Mutations in a nanobody designed against a DUF1540 domain-containing protein

The target was a DUF1540 domain-containing protein from Candidatus Firestonebacteria.

Target sequence: MIRKEKSQDRCKDLAGSIVKACKVESCSFNRNSRCHALAITIGDGSRPRCDTFVQEKAEGGIETETVVGACKVASCGHNKNLICKANFIDIIFRNKYPHCNTFQTKYLLKV

Starting nanobody, numbered sequentially along the chain: QVQLVESGGGLVQPGRSLRLSCAASGYSISNYVSAWYRQAPGKQRELVASIVIVGLTRYADSVKGRFTISRDNGKNTVYLQMNSLKPEDTAVYYCNVNNGRYWGQGTQVTVSS

Co-folded model of the target and the binder:
Amino acid sequence: MIRKEKSQDRCKDLAGSIVKACKVESCSFNRNSRCHALAITIGDGSRPRCDTFVQEKAEGGIETETVVGACKVASCGHNKNLICKANFIDIIFRNKYPHCNTFQTKYLLKV
Amino acid sequence: QVQLVESGGGLVQPGRSLRLSCAASGYSISNYVSAWYRQAPGKQRELVASIVIVGLTRYADSVKGRFTISRDNGKNTVYLQMNSLKPEDTAVYYCNVNNGRYWGQGTQVTVSS
Repeated sequence: MIRKEKSQDRCKDLAGSIVKACKVESCSFNRNSRCHALAITIGDGSRPRCDTFVQEKAEGGIETETVVGACKVASCGHNKNLICKANFIDIIFRNKYPHCNTFQTKYLLKV
Repeated sequence: QVQLVESGGGLVQPGRSLRLSCAASGYSISNYVSAWYRQAPGKQRELVASIVIVGLTRYADSVKGRFTISRDNGKNTVYLQMNSLKPEDTAVYYCNVNNGRYWGQGTQVTVSS
């Protein structure tokens, strides 16, 4: 099921959003701008950062799409009870940290 | 000081069931993804099932409908219920927590007549 995660299968799995790309190439899970962790956590306190970033050797990854296993950023409009409802997320390196580039504060005007 | 201790493996006939347990100590599993992997002789280790922090699960196609991953955060334990076992399920099964950071020692499951 997860290995078939085209857009039409997301509802059935309730697996959370996928990590489409990660620009943080210093992360041990990153290969070719893609995350290979099994699942990541978004949220370092209230900040929309990947809390799974590591630089030590890592094992146990997958060759398919990584999912957001939880998002602790309550201020993100995509966050519903720790579950990211965005179709996908991207991670970039910003201010020396792996930042969720898909973050959208729910306290701004809707567009 | 982190330990993952697996139990519940053994030799069983096809069609029977086993329940694997992975008890964690020195580390809370409630904040991390947990998974079961397996490795048969001469093959690469493969993901069998995973459960993310919010409780959503994924399964390898070969075990869907037969295996169920679960956890009990109060007991700091991850389980794999394996029903309708087949000879192809014969492998060493490994518990993994936190994307490969912590591994159990492995428990042998052998399905044979």

Nothing was measured in the laboratory, and every structure and effect described here was a computed prediction.

With Val52 to Thr, Asn99 to Met and Arg101 to Asn, the binder's predicted affinity fell sharply. In the parent, CDR2 residue Val52 lay against target Gly69. In CDR3, Asn99 hydrogen-bonded to the backbone of target Leu38 and Ala39, and Arg101 formed a salt bridge with target Glu56. Methionine lacks the amide for those bonds and asparagine lacks the charge, but the mutant could not be placed reliably, so no single loss could be blamed.

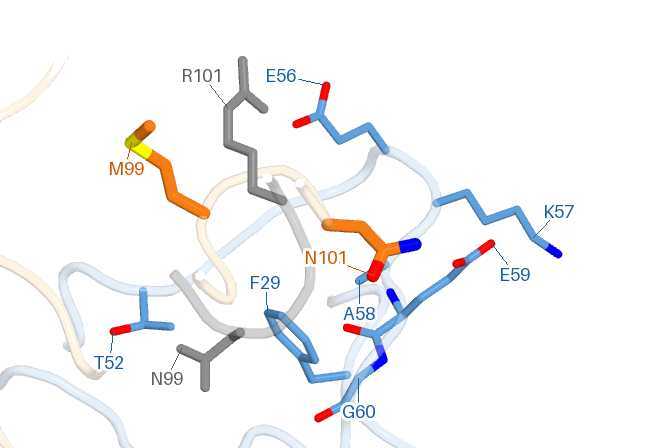
Asn99 to Met and Arg101 to Asn laid onto the parent's pose near target Phe29 and Glu56, with old side chains gray, new ones orange and target residues blue. In every panel, a dashed line is a polar contact in that particular model; only those that persist from model to model count as bonds in the text.

Under Ile53 to Lys, Arg58 to Leu and Tyr59 to Asn, all in CDR2, the modelled affinity moved downward. Arg58 had donated hydrogen bonds to the backbone of target Leu38 and Glu65, which a leucine side chain cannot do, and Leu58 rested against target Leu14 instead. Lys53 added target Leu82 to its contact with Ala70, while Asn59 only grazed target Arg10. The pose shifted and binder Val54 left target Ala70 and Leu82, so the losses may have outweighed the gains.

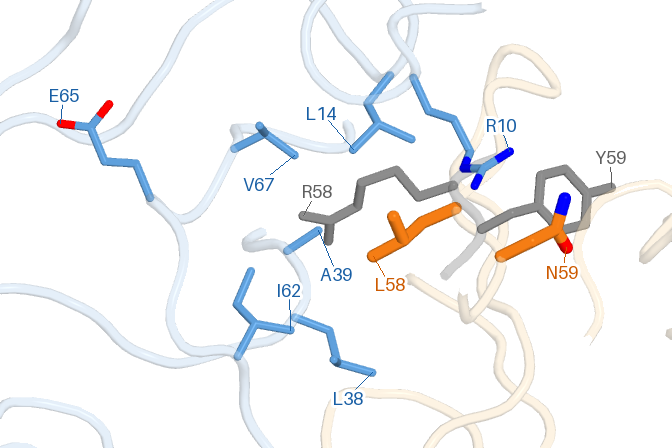
Arg58 to Leu and Tyr59 to Asn, with target Arg10, Leu14, Leu38 and Glu65.

The mutant carrying Asn31 to His, Ser50 to Gly and Arg58 to Phe was predicted to bind far less tightly than the parent. Phe58 met target Ile2, Leu38 and Val67 but gave up arginine's hydrogen bonds, and Gly50 lost serine's contact with target Leu38. Neither residue at CDR1 position 31 engaged the target steadily. In the shifted pose, the added nonpolar contact apparently did not make up for these losses.

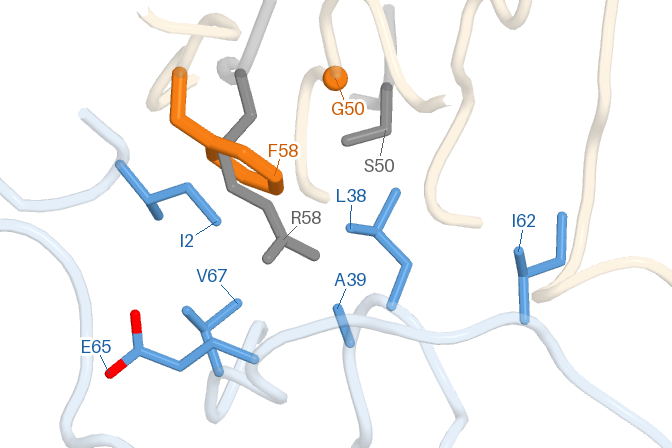
Arg58 to Phe and Ser50 to Gly, with target Ile2, Leu38, Glu65 and Val67.

With Leu56 to Trp alone, the expected affinity fell. Tryptophan kept this CDR2 position's contacts with target Leu14 and Ala15 and also reached Ile83. The contacts did not explain the decline, although the bulky ring may have been hard to accommodate.

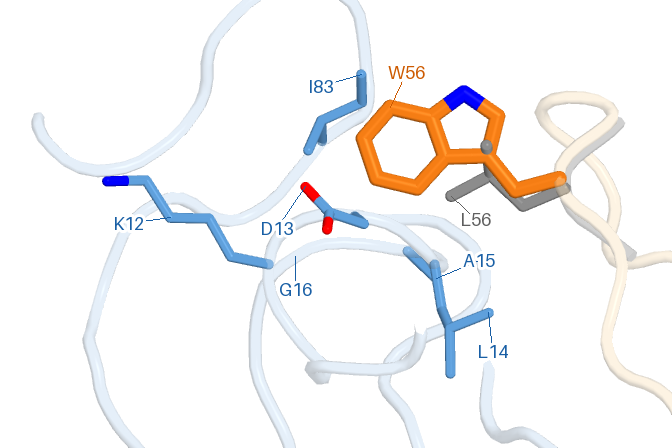
Leu56 to Trp, with target Leu14, Ala15 and Ile83.

Under Ile53 to Leu, Arg58 to Lys and Tyr59 to Phe, the predicted affinity moved upward, and this mutant became the parent. Leu53 reached target Leu82 as well as Ala70. Lys58 preserved the hydrogen bonds to the backbone of target Leu38 and Glu65 and added one to Thr64, while Phe59 made no lasting contact. The pose shifted and brought in CDR1: binder Asn31 formed a backbone hydrogen bond to target Thr41, and binder Tyr32 lay against Thr41 and bonded to target Asp51. This broader interface probably helped, though binder Val54 again left target Ala70 and Leu82.

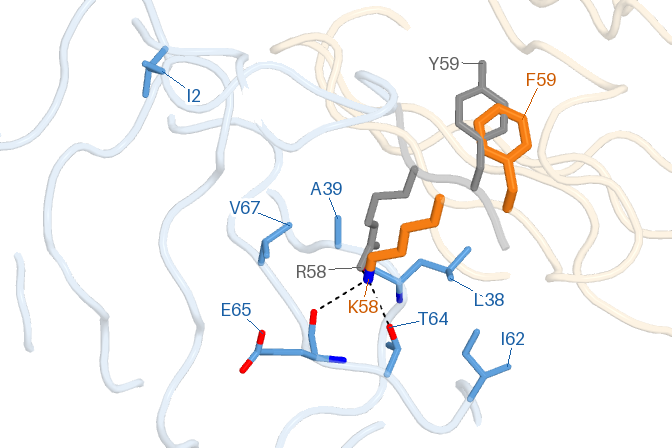
Arg58 to Lys and Tyr59 to Phe, with target Leu38, Thr64 and Glu65.

The mutant combining Tyr32 to His, Val54 to Ile and Gly100 to Ser was expected to bind much more weakly than the new parent. Tyr32 had hydrogen-bonded to target Asp51 and Lys72, whereas the shorter histidine engaged only Thr41. Ile54 kept target Ile83 but lost Leu14, and Ser100 in CDR3 merely brushed target Phe29. Either the lost polar reach or the altered packing could have been responsible.

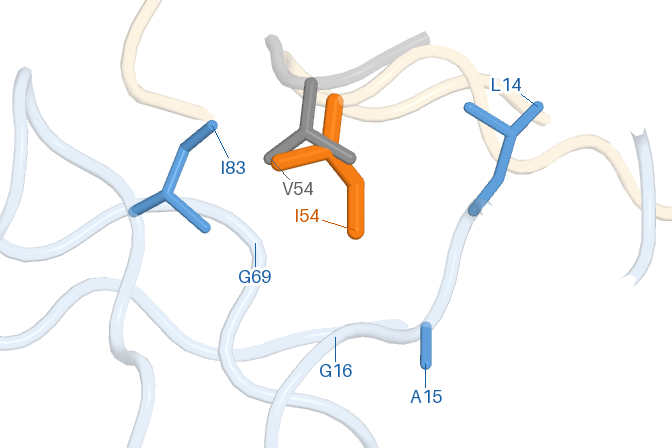
Val54 to Ile, with target Leu14, Ala15 and Ile83.

With Asn31 to Ile, Val52 to Ile and Thr57 to Leu, the computed affinity rose, and all three mutations were carried forward. Ile31 retained the backbone hydrogen bond to target Thr41, which needs no particular side chain, and added target Ala70 to its contact with Lys72. Ile52 touched target Ala15 as well as Gly69. Leu57 met target Leu38, where threonine had made no steady contact. Binder Lys58 lost its bonds to the target backbone, suggesting that the extra nonpolar packing more than replaced them.

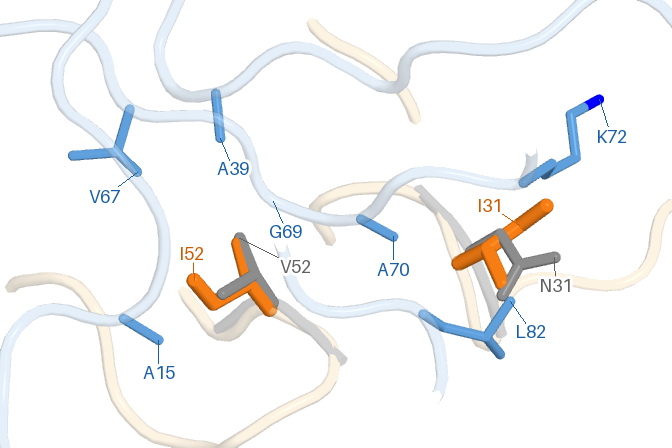
Asn31 to Ile and Val52 to Ile, with target Ala15, Gly69, Ala70 and Lys72.

Under Leu56 to Gly, the modelled affinity moved upward, making this mutant the parent. Leu56 had by then only skimmed target Asp13, and glycine was similarly peripheral near target Gln8. The gains lay elsewhere: binder Ile31 settled against target Thr41, Val54 exchanged target Ala15 for Leu14, and Lys58 met target Thr64. Removing the side chain may have given CDR2 room or backbone freedom to seat its neighbors, consistent with the earlier cost of tryptophan.

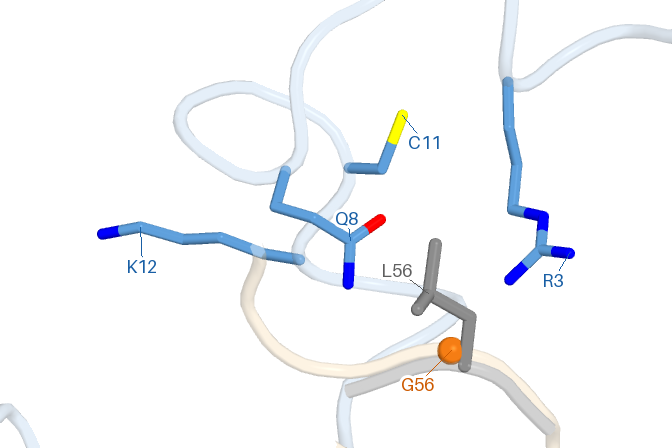
Leu56 to Gly, with target Arg3, Gln8, Cys11 and Lys12.

The mutant bearing Ser50 to His, Leu53 to Ala and Gly55 to Ser was predicted to bind far less tightly than the parent. Leu53 had covered a nonpolar patch formed by target Ala70, Leu82 and Ile83, but the small alanine touched only Gly69. His50 made firmer contact with target Leu38, and Ser55 stayed clear of the target. The pose shifted, and binder Val54 and Leu57 lost target Leu14 and Val67, respectively. Uncovering the patch was a plausible cause, but was not tested alone.

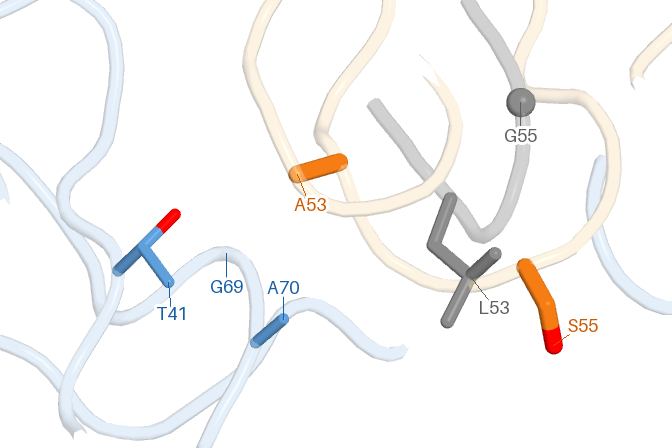
Leu53 to Ala and Gly55 to Ser, with the parent laid onto the mutant's pose, near target Thr41, Gly69 and Ala70.

With Leu53 to Ile, Leu57 to Thr and Phe59 to Tyr, which restored three starting residues, the predicted affinity fell. Ile53 kept target Ala70 and Leu82 but missed Ile83. In the parent, Leu57 lay against target Val67 and made a backbone hydrogen bond to Gln8, which Phe59 also touched. Neither Thr57 nor Tyr59 held a steady contact, so these similar or smaller residues seemed to fit less well as a group.

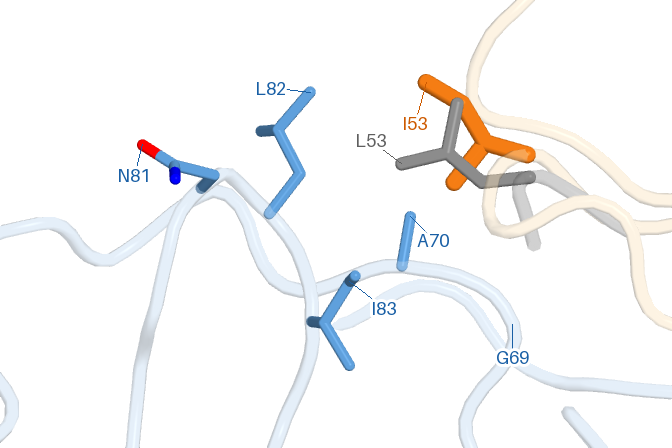
Leu53 to Ile, with target Ala70, Leu82 and Ile83.

Under Leu53 to His, Leu57 to Gly and Asn99 to Gly, the expected affinity moved steeply downward. His53 lost target Ile83, and Gly57 lost target Gln8 and Val67. Gly99 no longer bonded to the backbone of target Leu38 and Ala39 and was only loosely near Phe29 and Ala37. In the shifted pose, binder Asn98 gained hydrogen bonds to target Asp51 and Thr52, but these apparently could not offset the weakening of both CDR2 and CDR3.

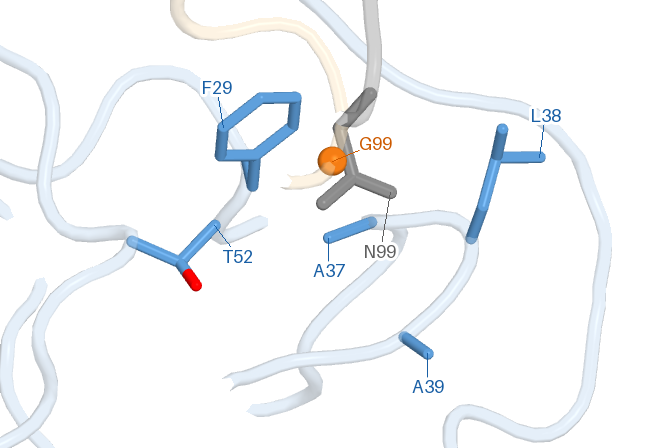
Asn99 to Gly, with target Phe29, Ala37, Leu38 and Ala39.

The mutant with Val33 to Ile, Phe59 to Glu and Asn99 to His was modelled as binding much less tightly than the parent. Ile33 in CDR1 kept valine's contacts with target Leu38 and Ala39, and His99 retained the hydrogen bonds to their backbone while also reaching target Thr52. Glu59 lost target Gln8, the pose shifted, and binder Lys58 left target Thr64. These modest changes did not readily explain so large a decline.

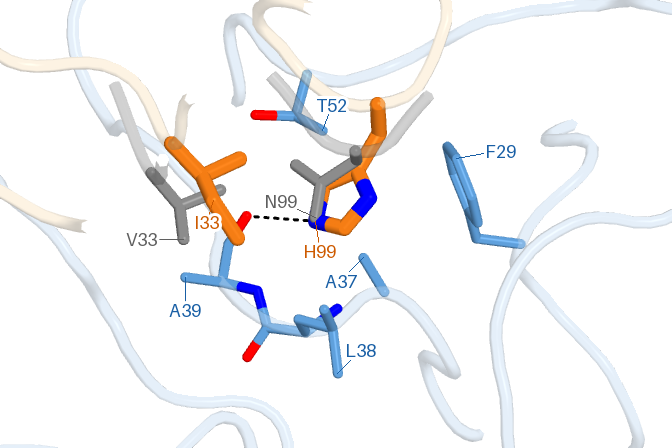
Asn99 to His and Val33 to Ile, with target Phe29, Leu38, Ala39 and Thr52.

With Ile52 to Thr alone, the computed affinity dropped sharply, and no reliable binding arrangement emerged. Ile52 had rested against target Gly69, where the lack of a side chain allows close approach. Threonine resembles the starting valine in shape but carries a hydroxyl, so the site probably required a nonpolar group. The same substitution may have contributed in the first mutant.

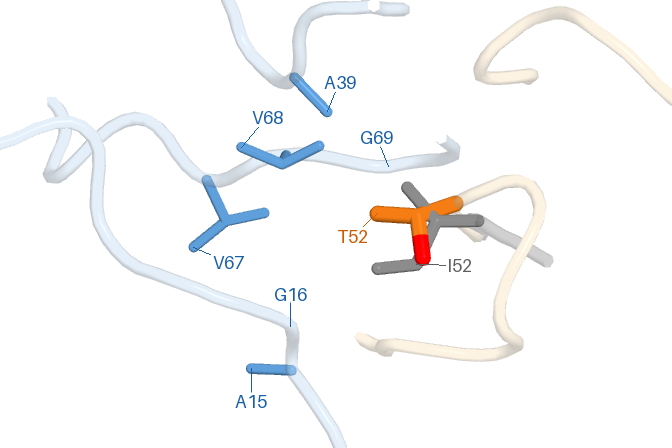
Ile52 to Thr laid onto the parent's pose, with target Ala15, Val67, Val68 and Gly69.

Under Val33 to Tyr, Gly56 to Arg and Lys58 to Glu, the predicted affinity moved far downward. The complex was too uncertain for new contacts to be assigned. Tyrosine may have crowded target Leu38 and Ala39, arginine returned bulk to position 56, and glutamate reversed the charge beside target Thr64 and Glu65. Their separate effects were unknown.

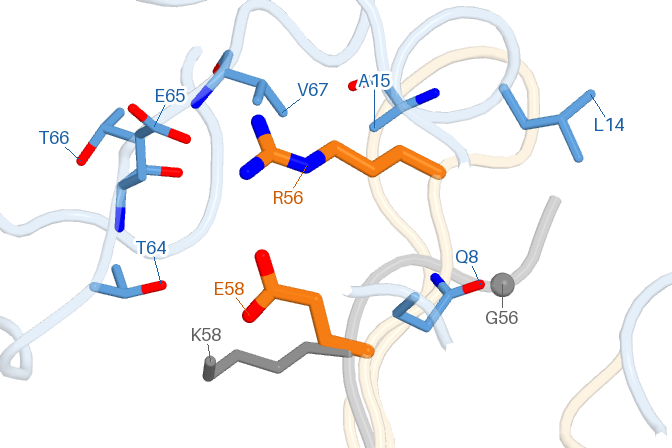
Gly56 to Arg and Lys58 to Glu laid onto the parent's pose, with target Gln8, Thr64 and Glu65.

The single mutant Tyr32 to Thr was expected to bind far less tightly than the parent. Tyrosine had lain against target Thr41 while hydrogen-bonding to Asp51, but threonine only grazed Thr41. The pose shifted, and neighboring Ile31 lost its packing against target Thr41 and Ala70. Together with the histidine mutant, this suggested that the position needed both tyrosine's ring and its far-reaching hydroxyl.

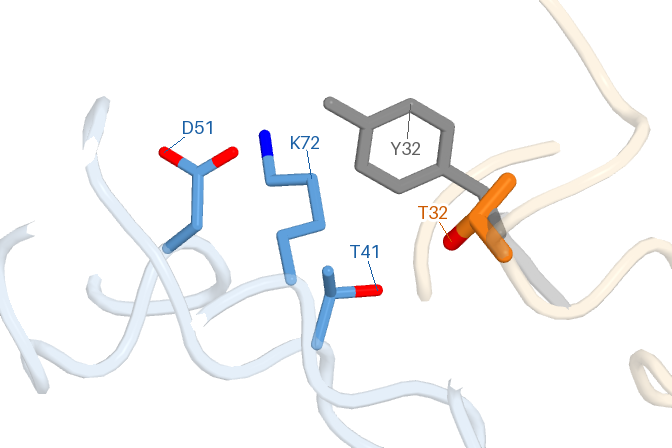
Tyr32 to Thr, with target Thr41, Asp51 and Lys72.

With Leu57 to Phe, the modelled affinity fell. Phenylalanine met target Cys11, giving up the contact with Val67 and the backbone hydrogen bond to Gln8. As the pose shifted, binder Lys58 regained its bonds to the target backbone, but Ile31 and Val54 lost packing against target Thr41 and Leu14, respectively. Since mutants with threonine or glycine here had also declined, leucine's size and shape appeared to suit the site.

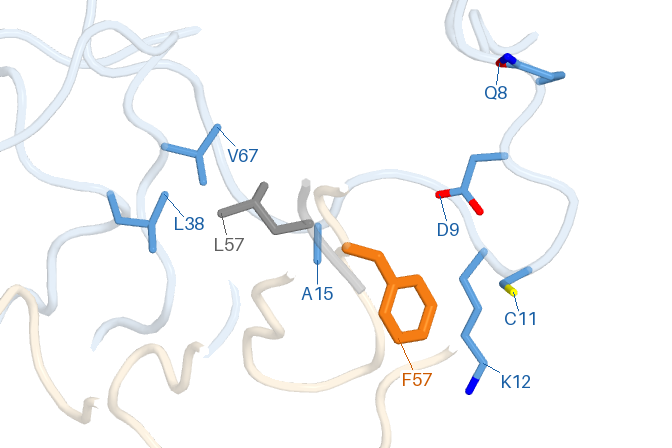
Leu57 to Phe, with target Gln8, Cys11 and Val67.

Under Ile52 to Thr, Val54 to Ile and Gly56 to Ile, the expected affinity moved sharply downward, and the binder could not be positioned with confidence. The parent's contacts from Ile52 to target Gly69 and from Val54 to target Leu14 and Ile83 therefore had no clear counterparts. Thr52 alone had produced the same result, so the other mutations could not be judged.

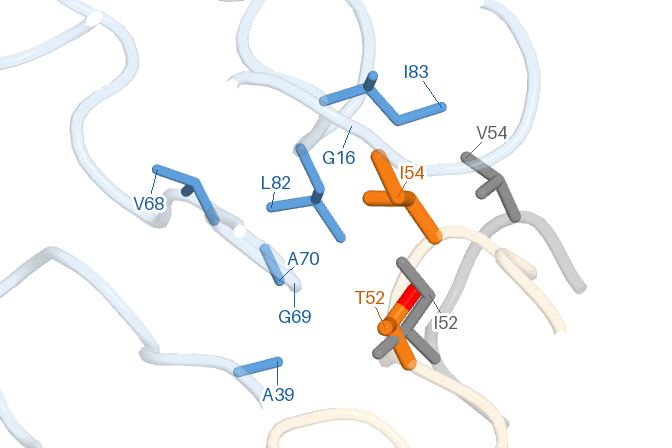
Ile52 to Thr and Val54 to Ile laid onto the parent's pose, with target Gly69, Ala70 and Ile83.

The single mutant Asn99 to Val was predicted to bind much less tightly than the parent. Valine kept target Phe29 and Ala37 and added Leu38 and Thr52, but could not hydrogen-bond to the backbone of Leu38 and Ala39. The pose shifted and binder Leu57 lost target Val67. Asparagine's compact amide probably mattered, since the histidine mutant had kept those bonds yet also declined, albeit alongside other mutations.

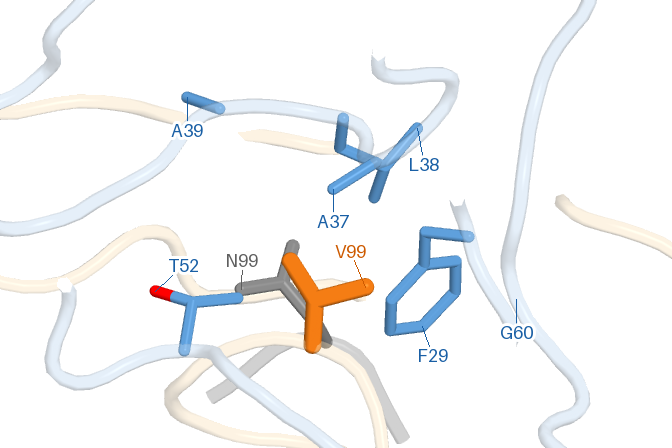
Asn99 to Val, with target Phe29, Ala37, Leu38, Ala39 and Thr52.

The best design was the Leu56 to Gly mutant, which also carried Ile31, Ile52, Leu53, Leu57, Lys58 and Phe59. It had a confidently modelled interface and was predicted to bind far more tightly than the starting nanobody.

Final sequence: QVQLVESGGGLVQPGRSLRLSCAASGYSISIYVSAWYRQAPGKQRELVASIILVGGLKFADSVKGRFTISRDNGKNTVYLQMNSLKPEDTAVYYCNVNNGRYWGQGTQVTVSS

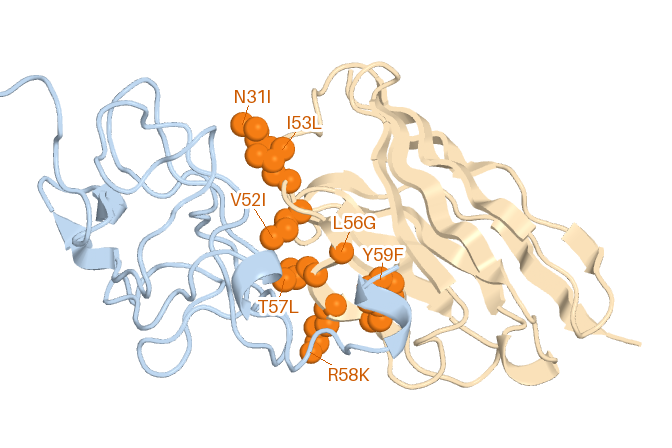
The final complex, with the target pale blue, the binder pale orange and side chains differing from the start as orange spheres.

Overall, the predictions favored two polar anchors on the binder: Tyr32, spanning target Thr41 and Asp51, and Asn99, bonding to the backbone of target Leu38 and Ala39. They also favored medium-sized aliphatic residues, with Ile52 against target Gly69, Leu57 against Val67, and Leu53 over Ala70, Leu82 and Ile83. Glycine was preferred at position 56. Support for Leu53 came only from combined mutations, as did that for Ile31 at target Ala70 and Lys72, Val33 at Leu38 and Ala39, Val54 at Leu14 and Ile83, Lys58 at Thr64, and Phe59 at Gln8. The clearest changes to avoid were a polar threonine at 52, a short side chain at 32, a nonpolar replacement at 99, and aromatic bulk at 56 or 57.